# Tuning a minibinder against a Paenibacillus acyl carrier protein

The starting design is a 71-residue helical minibinder that lays its second and third helices against an acyl carrier protein from Paenibacillus.

Target sequence: MMTVKYEEVENYLYNILQDRLELFGVTRGDFTDSFQLLPGVVDSIGFLELVAQVEQNFEVEMDFEHSDPEQYTKLAGFIQCIKGF

Starting binder: SLEEEADAAIEEAIRRRREQKEEVPLPADVLKKRIRRRLKREPDPEKVLGEAEKLVDQFVRIIRKLDALAQ

The predicted pose of the binder on its target:
Amino acid sequence: MMTVKYEEVENYLYNILQDRLELFGVTRGDFTDSFQLLPGVVDSIGFLELVAQVEQNFEVEMDFEHSDPEQYTKLAGFIQCIKGF
Amino acid sequence: SLEEEADAAIEEAIRRRREQKEEVPLPADVLKKRIRRRLKREPDPEKVLGEAEKLVDQFVRIIRKLDALAQ
């Protein structure tokens, strides 16, 4: 059975966003718990594409119905929306 | 196939919203991937197929909230 760790998801997100983060001048050190994925780095459709990529790669489901967009658009809040996390 | 039925259910739900003048762009590929994943995990596939409109509704709400935040 799969055990998904916060750091694994965080690193995955950094890797798939790396080209865009570079365009916005975001270093690995800037990619912290409070980092805003939106607005800026991704748009609304890009955000949903990130969700699909995480769900597919880690074989998990994400749920945003019990969180506010100000929270789940932050790196930590986004990762914590993984069900069973 | 059940996968084709799931894709069709998503397309039908999107089409109905467009008939009602919904202008939020809907990522059909993302929605299809999510419903197909649920189909793999659900022992009752008719339950999953019946959730297509709910899933589209949830995505519309998320997109609207994200667009408002970007303002």

On binder helix 2, Arg34, Arg37 and Arg38 form salt bridges with an acidic patch made by target Glu55 and Glu61. Helix 3 is more hydrophobic: its Phe59 and Ile63 rest on target Leu48, its Leu66 sits against target Leu38, Ser44 and Phe47, and its Leu69 covers target Pro69, Glu70 and Thr73.

All structures and effects here are computed predictions, with no binding measured. Each mutant is built on and compared with the parent sequence, meaning the best design so far.

## 1. Lys33Glu/Arg37Trp

With Lys33Glu/Arg37Trp, the modelled interaction gets weaker. Binder Arg37 pairs with target Glu55 in the parent, whereas tryptophan leans on target Glu59, and binder Arg34 also loses its bridge to target Glu61. Position 33 makes little contact either way. Making helix 2 less positive beside an acidic surface is a plausible cause.

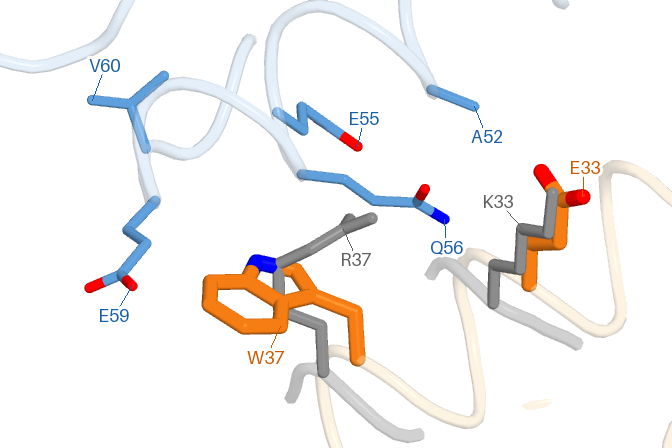
Arg37Trp and Lys33Glu, with old side chains in gray, new ones in orange, and target residues including Glu55, Gln56 and Glu59 in blue. The close-ups each come from a single predicted structure, whose polar contacts are dashed; the discussion ignores those that don't recur across predictions.

## 2. Arg41Thr/Gln58Ser/Phe59Tyr/Lys65His

Arg41Thr/Gln58Ser/Phe59Tyr/Lys65His is predicted to be neutral, so the parent sequence stays. Binder positions 41 and 58 are peripheral to begin with, while the new tyrosine and histidine preserve packing against target Leu48 and Pro69, respectively. The bridge from binder Arg38 to target Glu61 disappears at no evident net cost.

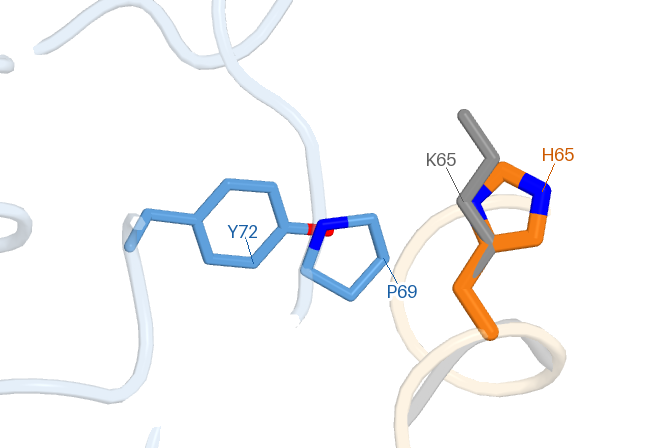
Lys65His beside target Pro69 and Tyr72.

## 3. Leu69Val/Ala70Trp

Leu69Val/Ala70Trp, at the tip of helix 3, underperforms in silico. The binder cannot be placed reliably, so only the old contacts offer clues. Valine may be too short to cover target Pro69, Glu70 and Thr73, and tryptophan may be too bulky where alanine just grazes target Pro39.

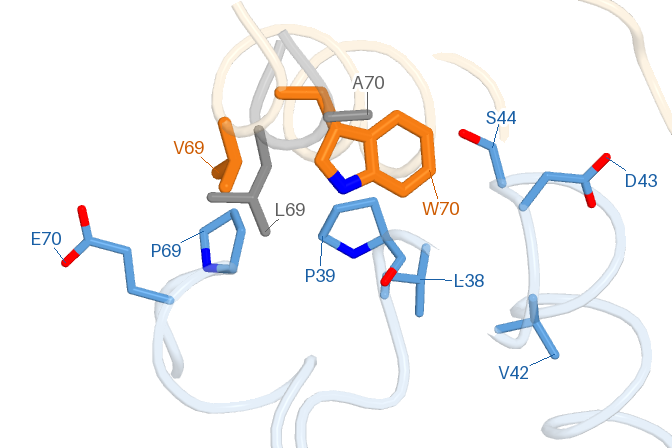
Ala70Trp and Leu69Val near target Leu38, Pro39, Pro69 and Glu70.

## 4. Phe59Tyr/Ile63Met/Leu66Glu/Leu69Glu

The helix 3 mutant Phe59Tyr/Ile63Met/Leu66Glu/Leu69Glu is predicted to be severely damaging, and no dependable bound arrangement emerges. The glutamates are the likeliest culprits, since they put negative charge where the parent's leucines meet hydrophobic target Leu38 and Phe47 and acidic target Glu70. The swaps over target Leu48 could also contribute.

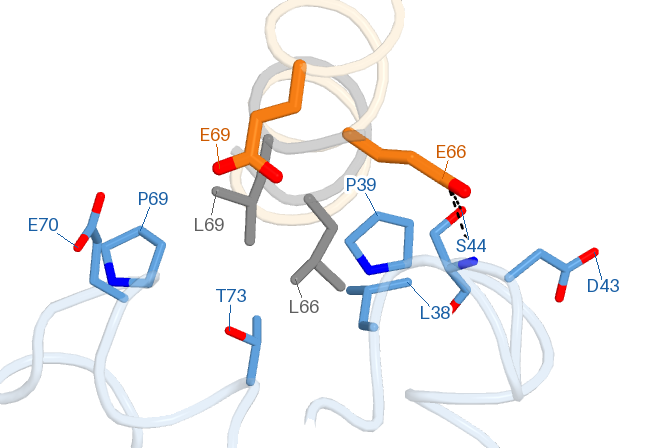
Leu66Glu and Leu69Glu with target Leu38, Ser44, Pro69, Glu70 and Thr73.

## 5. Pro25Tyr/Val30Trp/Lys33Ser/Arg37Ser

Pro25Tyr/Val30Trp/Lys33Ser/Arg37Ser weakens the modelled interaction and leaves the binding mode uncertain. Binder Pro25, in the loop before helix 2, and Lys33 have little contact to lose. More plausibly, tryptophan crowds the spot where valine meets target Glu49 and Ala52, or serine at 37 cannot replace the bridge to target Glu55.

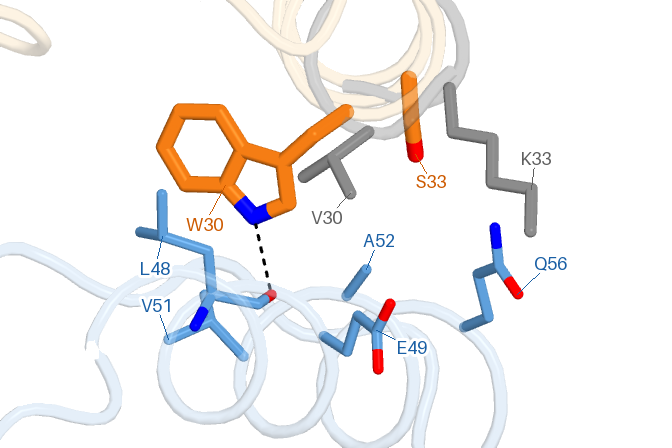
Val30Trp and Lys33Ser near target Leu48, Glu49, Ala52 and Gln56.

## 6. Leu66Ala/Asp67Glu

In silico, Leu66Ala/Asp67Glu underperforms by a wide margin, giving no trustworthy complex. Alanine removes most of the side chain that lies against target Leu38, Ser44 and Phe47. The longer glutamate may also spoil the hydrogen bond from binder Asp67 to target Ser44, and the two effects cannot be separated here.

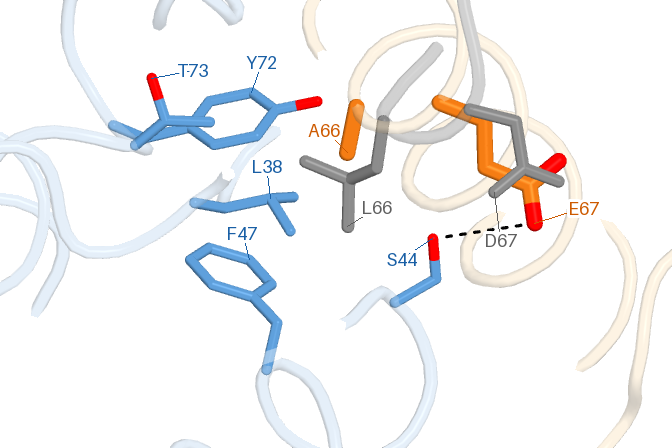
Leu66Ala and Asp67Glu with target Leu38, Ser44 and Phe47.

## 7. Pro25Asn/Leu66Met

Pro25Asn/Leu66Met is predicted to be deleterious. The contacts do not explain this: binder position 25 still skims target Ile45, and methionine keeps leucine's partners while also reaching target Tyr72 and Thr73. Added flexibility, in the side chain or in a loop deprived of a proline, is one possibility.

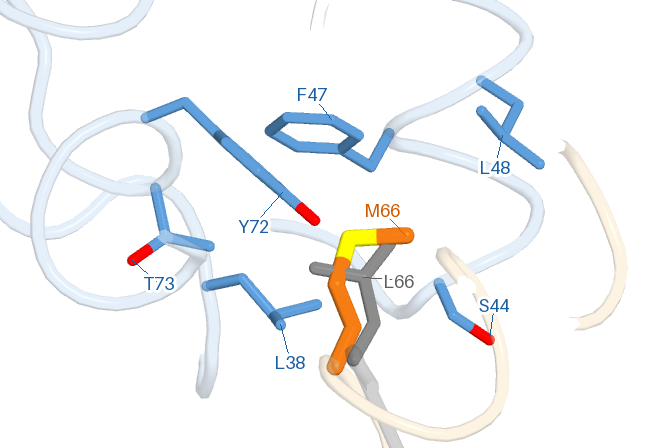
Leu66Met among target Leu38, Ser44, Phe47, Tyr72 and Thr73.

## 8. Pro27Lys/Ile62Phe/Lys65Tyr/Asp67Pro

The modelled interaction gets much weaker with Pro27Lys/Ile62Phe/Lys65Tyr/Asp67Pro, and the new contacts are too uncertain to read. Lysine brings charge to a loop position that rests on target Ile45 and Leu48, while the aromatics add bulk opposite target Phe64 and Pro69. Proline cannot reproduce aspartate's hydrogen bond to target Ser44 and probably distorts helix 3.

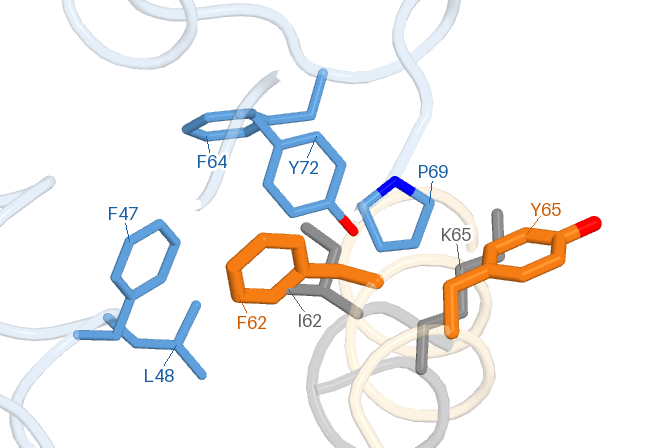
Ile62Phe and Lys65Tyr near target Phe47, Phe64, Pro69 and Tyr72.

## 9. Arg34Glu/Ala70Val

Arg34Glu/Ala70Val is predicted to be tolerated, but brings no gain and is not kept. Binder position 34 gives up its bridges to target Glu55 and Glu61 and its hydrogen bond to the target Met62 backbone, and now sets a like charge beside Glu55. Binder Arg38 loses its bridge too. New packing may compensate: binder Val70 meets target Leu38 and Pro39, binder Ile62 reaches target Phe47 and Leu48, and binder Arg37 leans on target Gln56.

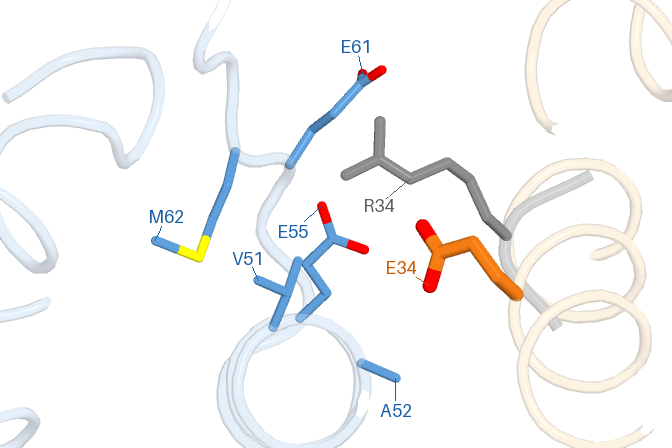
Arg34Glu beside target Glu55, Glu61 and Met62.

## 10. Pro25Glu/Val30Ala/Phe59Tyr/Lys65Glu

Pro25Glu/Val30Ala/Phe59Tyr/Lys65Glu outperforms the parent sequence in silico and replaces it. Binder Glu65 stays on target Pro69 and adds a hydrogen bond to target Tyr72, a natural partner for a carboxylate. Alanine at 30 makes lighter contact than valine, while positions 25 and 59 keep their partners. Binder Ile62 and Leu66 gain packing on target Leu48 and Tyr72, respectively. A better seated helix 3 may outweigh the new approach of binder Arg38 to like-charged target Lys83, though no single swap can take the credit.

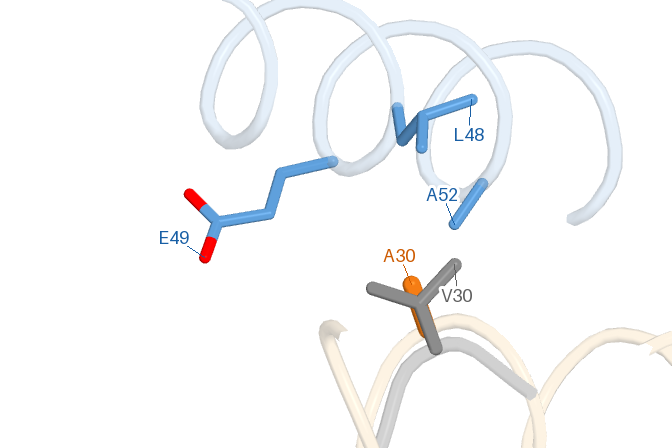
Val30Ala facing target Leu48, Glu49 and Ala52.

## 11. Arg34Glu/Leu69Arg

On this new parent, Arg34Glu/Leu69Arg is predicted to be strongly deleterious. Binder Glu34 again faces target Glu55, and binder Pro27 slips off target Leu48. Arginine at 69 gains a salt bridge to target Glu70 but abandons target Pro69 and Thr73. Since Arg34Glu is tolerated in mutant 9, suspicion falls on the lost leucine, although both the background and the accompanying swap differ.

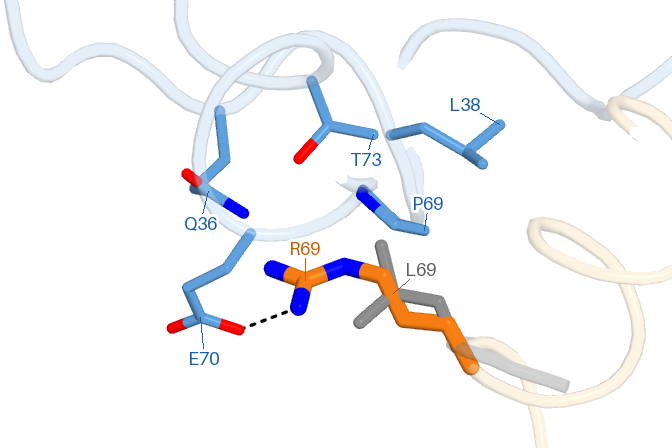
Leu69Arg with target Pro69, Glu70 and Thr73.

## 12. Ala6Gly/Glu22Gly

With Ala6Gly/Glu22Gly, the modelled interaction gets stronger, and both swaps carry forward. Neither site, in helix 1 or the following loop, has a lasting target contact before or after, so direct contacts offer no explanation. The binder may settle differently: its Ile63 gains target Ser44 and Ile45, and its Arg38 no longer lies near target Lys83. Meanwhile, its Gln58 loses a hydrogen bond to target Glu65 and its Ile62 leaves target Phe64.

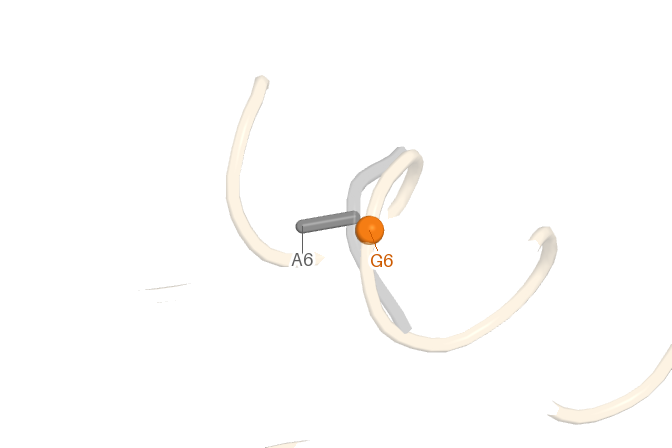
Ala6Gly, with no target residue close enough to draw.

## 13. Arg34His/Arg37Trp

Arg34His/Arg37Trp underperforms the updated parent in silico. Histidine hydrogen bonds to target Glu55 but lacks arginine's salt bridge and its bond to the target Met62 backbone. Tryptophan lies on target Glu59 and Val60 and bonds to the latter's backbone. These gains, and others at binder Gln58 and Ile62, apparently fail to cover the losses, which include binder Lys33's hydrogen bond to target Gln56.

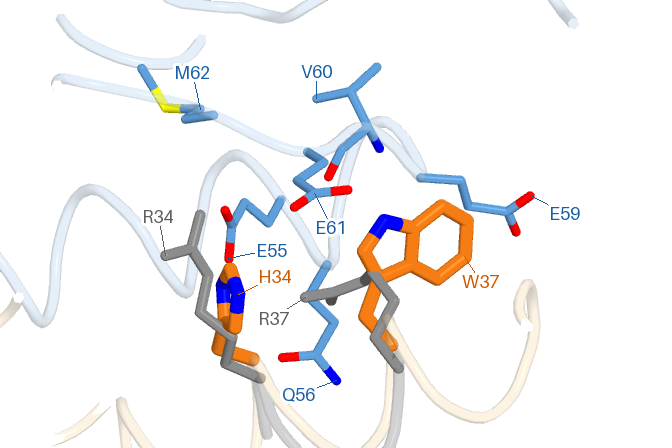
Arg37Trp and Arg34His near target Glu55, Glu59, Val60, Glu61 and Met62.

## 14. Lys33Arg/Leu66His

Lys33Arg/Leu66His makes the modelled interaction far weaker. Histidine retains target Leu38 but loses target Ser44, Phe47 and Tyr72, and binder Ile63 lets go of target Ser44 and Ile45. On helix 2, position 33 trades target Gln56 for a bridge to target Glu49, and binder Arg41 loses its bridge to target Glu61. A polar ring probably suits leucine's largely hydrophobic site poorly, though either swap could contribute.

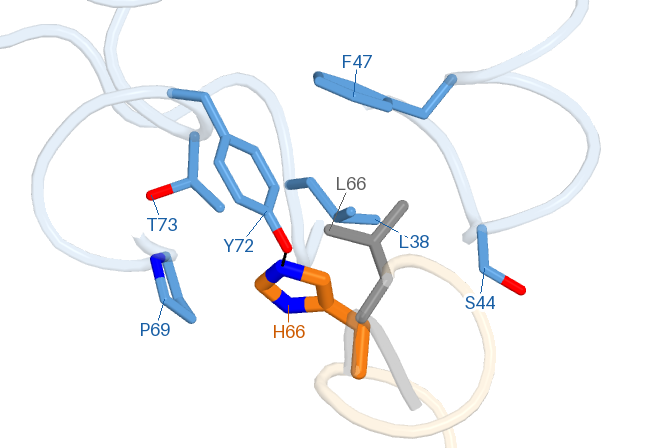
Leu66His among target Leu38, Ser44, Phe47 and Tyr72.

## 15. Ala28Glu/Arg38Phe

The helix 2 pair Ala28Glu/Arg38Phe is predicted to be beneficial and joins the parent sequence. Neither new side chain engages the target consistently, and the bridge from binder Arg38 to target Glu61 is gone. The contacts leave the gain unexplained, but mutants 2 and 9 also suggest that this bridge is dispensable.

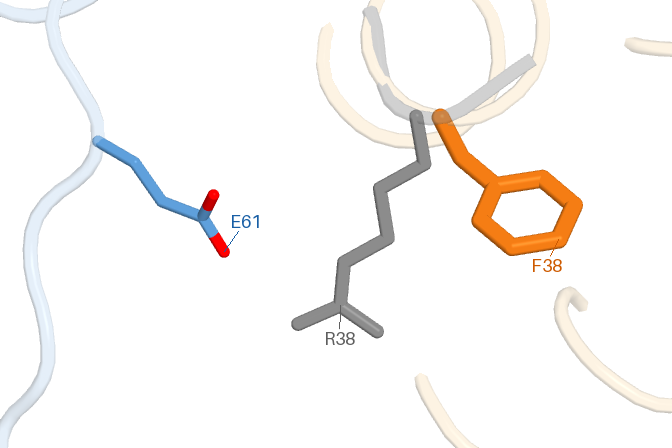
Arg38Phe with target Glu61.

## 16. Arg34His/Arg37Lys

Arg34His/Arg37Lys is predicted to be highly damaging and is dropped. Histidine only brushes target Glu55, with no salt bridge and no bond to the target Met62 backbone. Lysine preserves the charge at 37, but bonds to the backbone of target Val60 instead of holding Glu55. The likely problem is that both binder positions release Glu55 together.

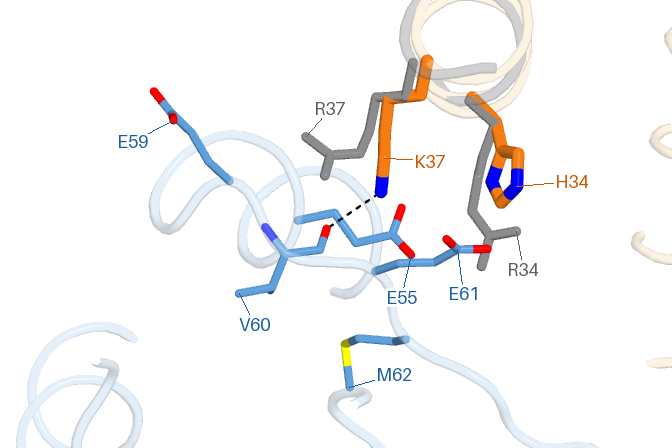
Arg37Lys and Arg34His near target Glu55, Val60 and Met62.

## The resulting design and what the target wants

The best design is mutant 15, which far outperforms the start in silico and has a confidently predicted interface. It carries Ala6Gly/Glu22Gly/Pro25Glu/Ala28Glu/Val30Ala/Arg38Phe/Phe59Tyr/Lys65Glu.

Final binder: SLEEEGDAAIEEAIRRRREQKGEVELPEDALKKRIRRFLKREPDPEKVLGEAEKLVDQYVRIIRELDALAQ

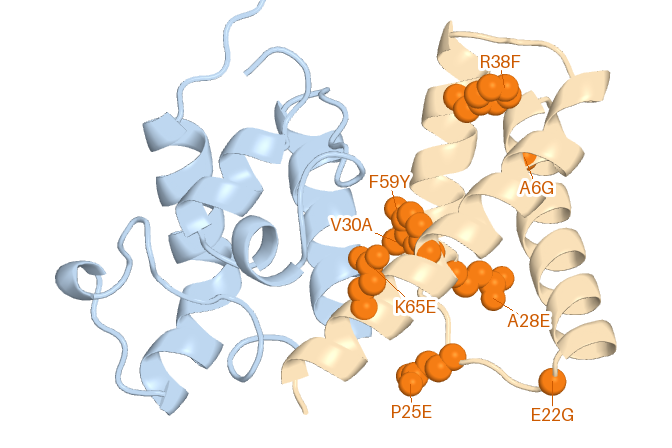
The final complex, with the target in pale blue, the binder in pale orange, and side chains that differ from the start as orange spheres.

The predictions favor a hydrophobic face on helix 3. Binder Leu66 sits against target Leu38, Ser44, Phe47 and Tyr72, and binder Leu69 covers target Pro69, Glu70 and Thr73. Every mutant replacing either leucine underperforms, although always alongside other swaps. Binder Pro27, Ile62, Ile63 and an aromatic at 59 surround target Leu48. Carboxylates suit the nearby hydroxyl-bearing residues, with binder Glu65 bonding to target Tyr72 and binder Asp67 to target Ser44.

On helix 2, the models favor long, basic hydrogen bond donors: binder Arg34 and Arg37 at target Glu55, supported by binder Lys33 at target Gln56 and binder Arg41 at target Glu61. Position 38 needs no positive charge, a small residue suffices at 30, and losing Arg34 is tolerated only in a mutant that gains packing elsewhere.

The changes to avoid, going by these predictions, are shortened or polar side chains at binder 66 and 69, replacing Arg34 and Arg37 together, and probably proline within helix 3.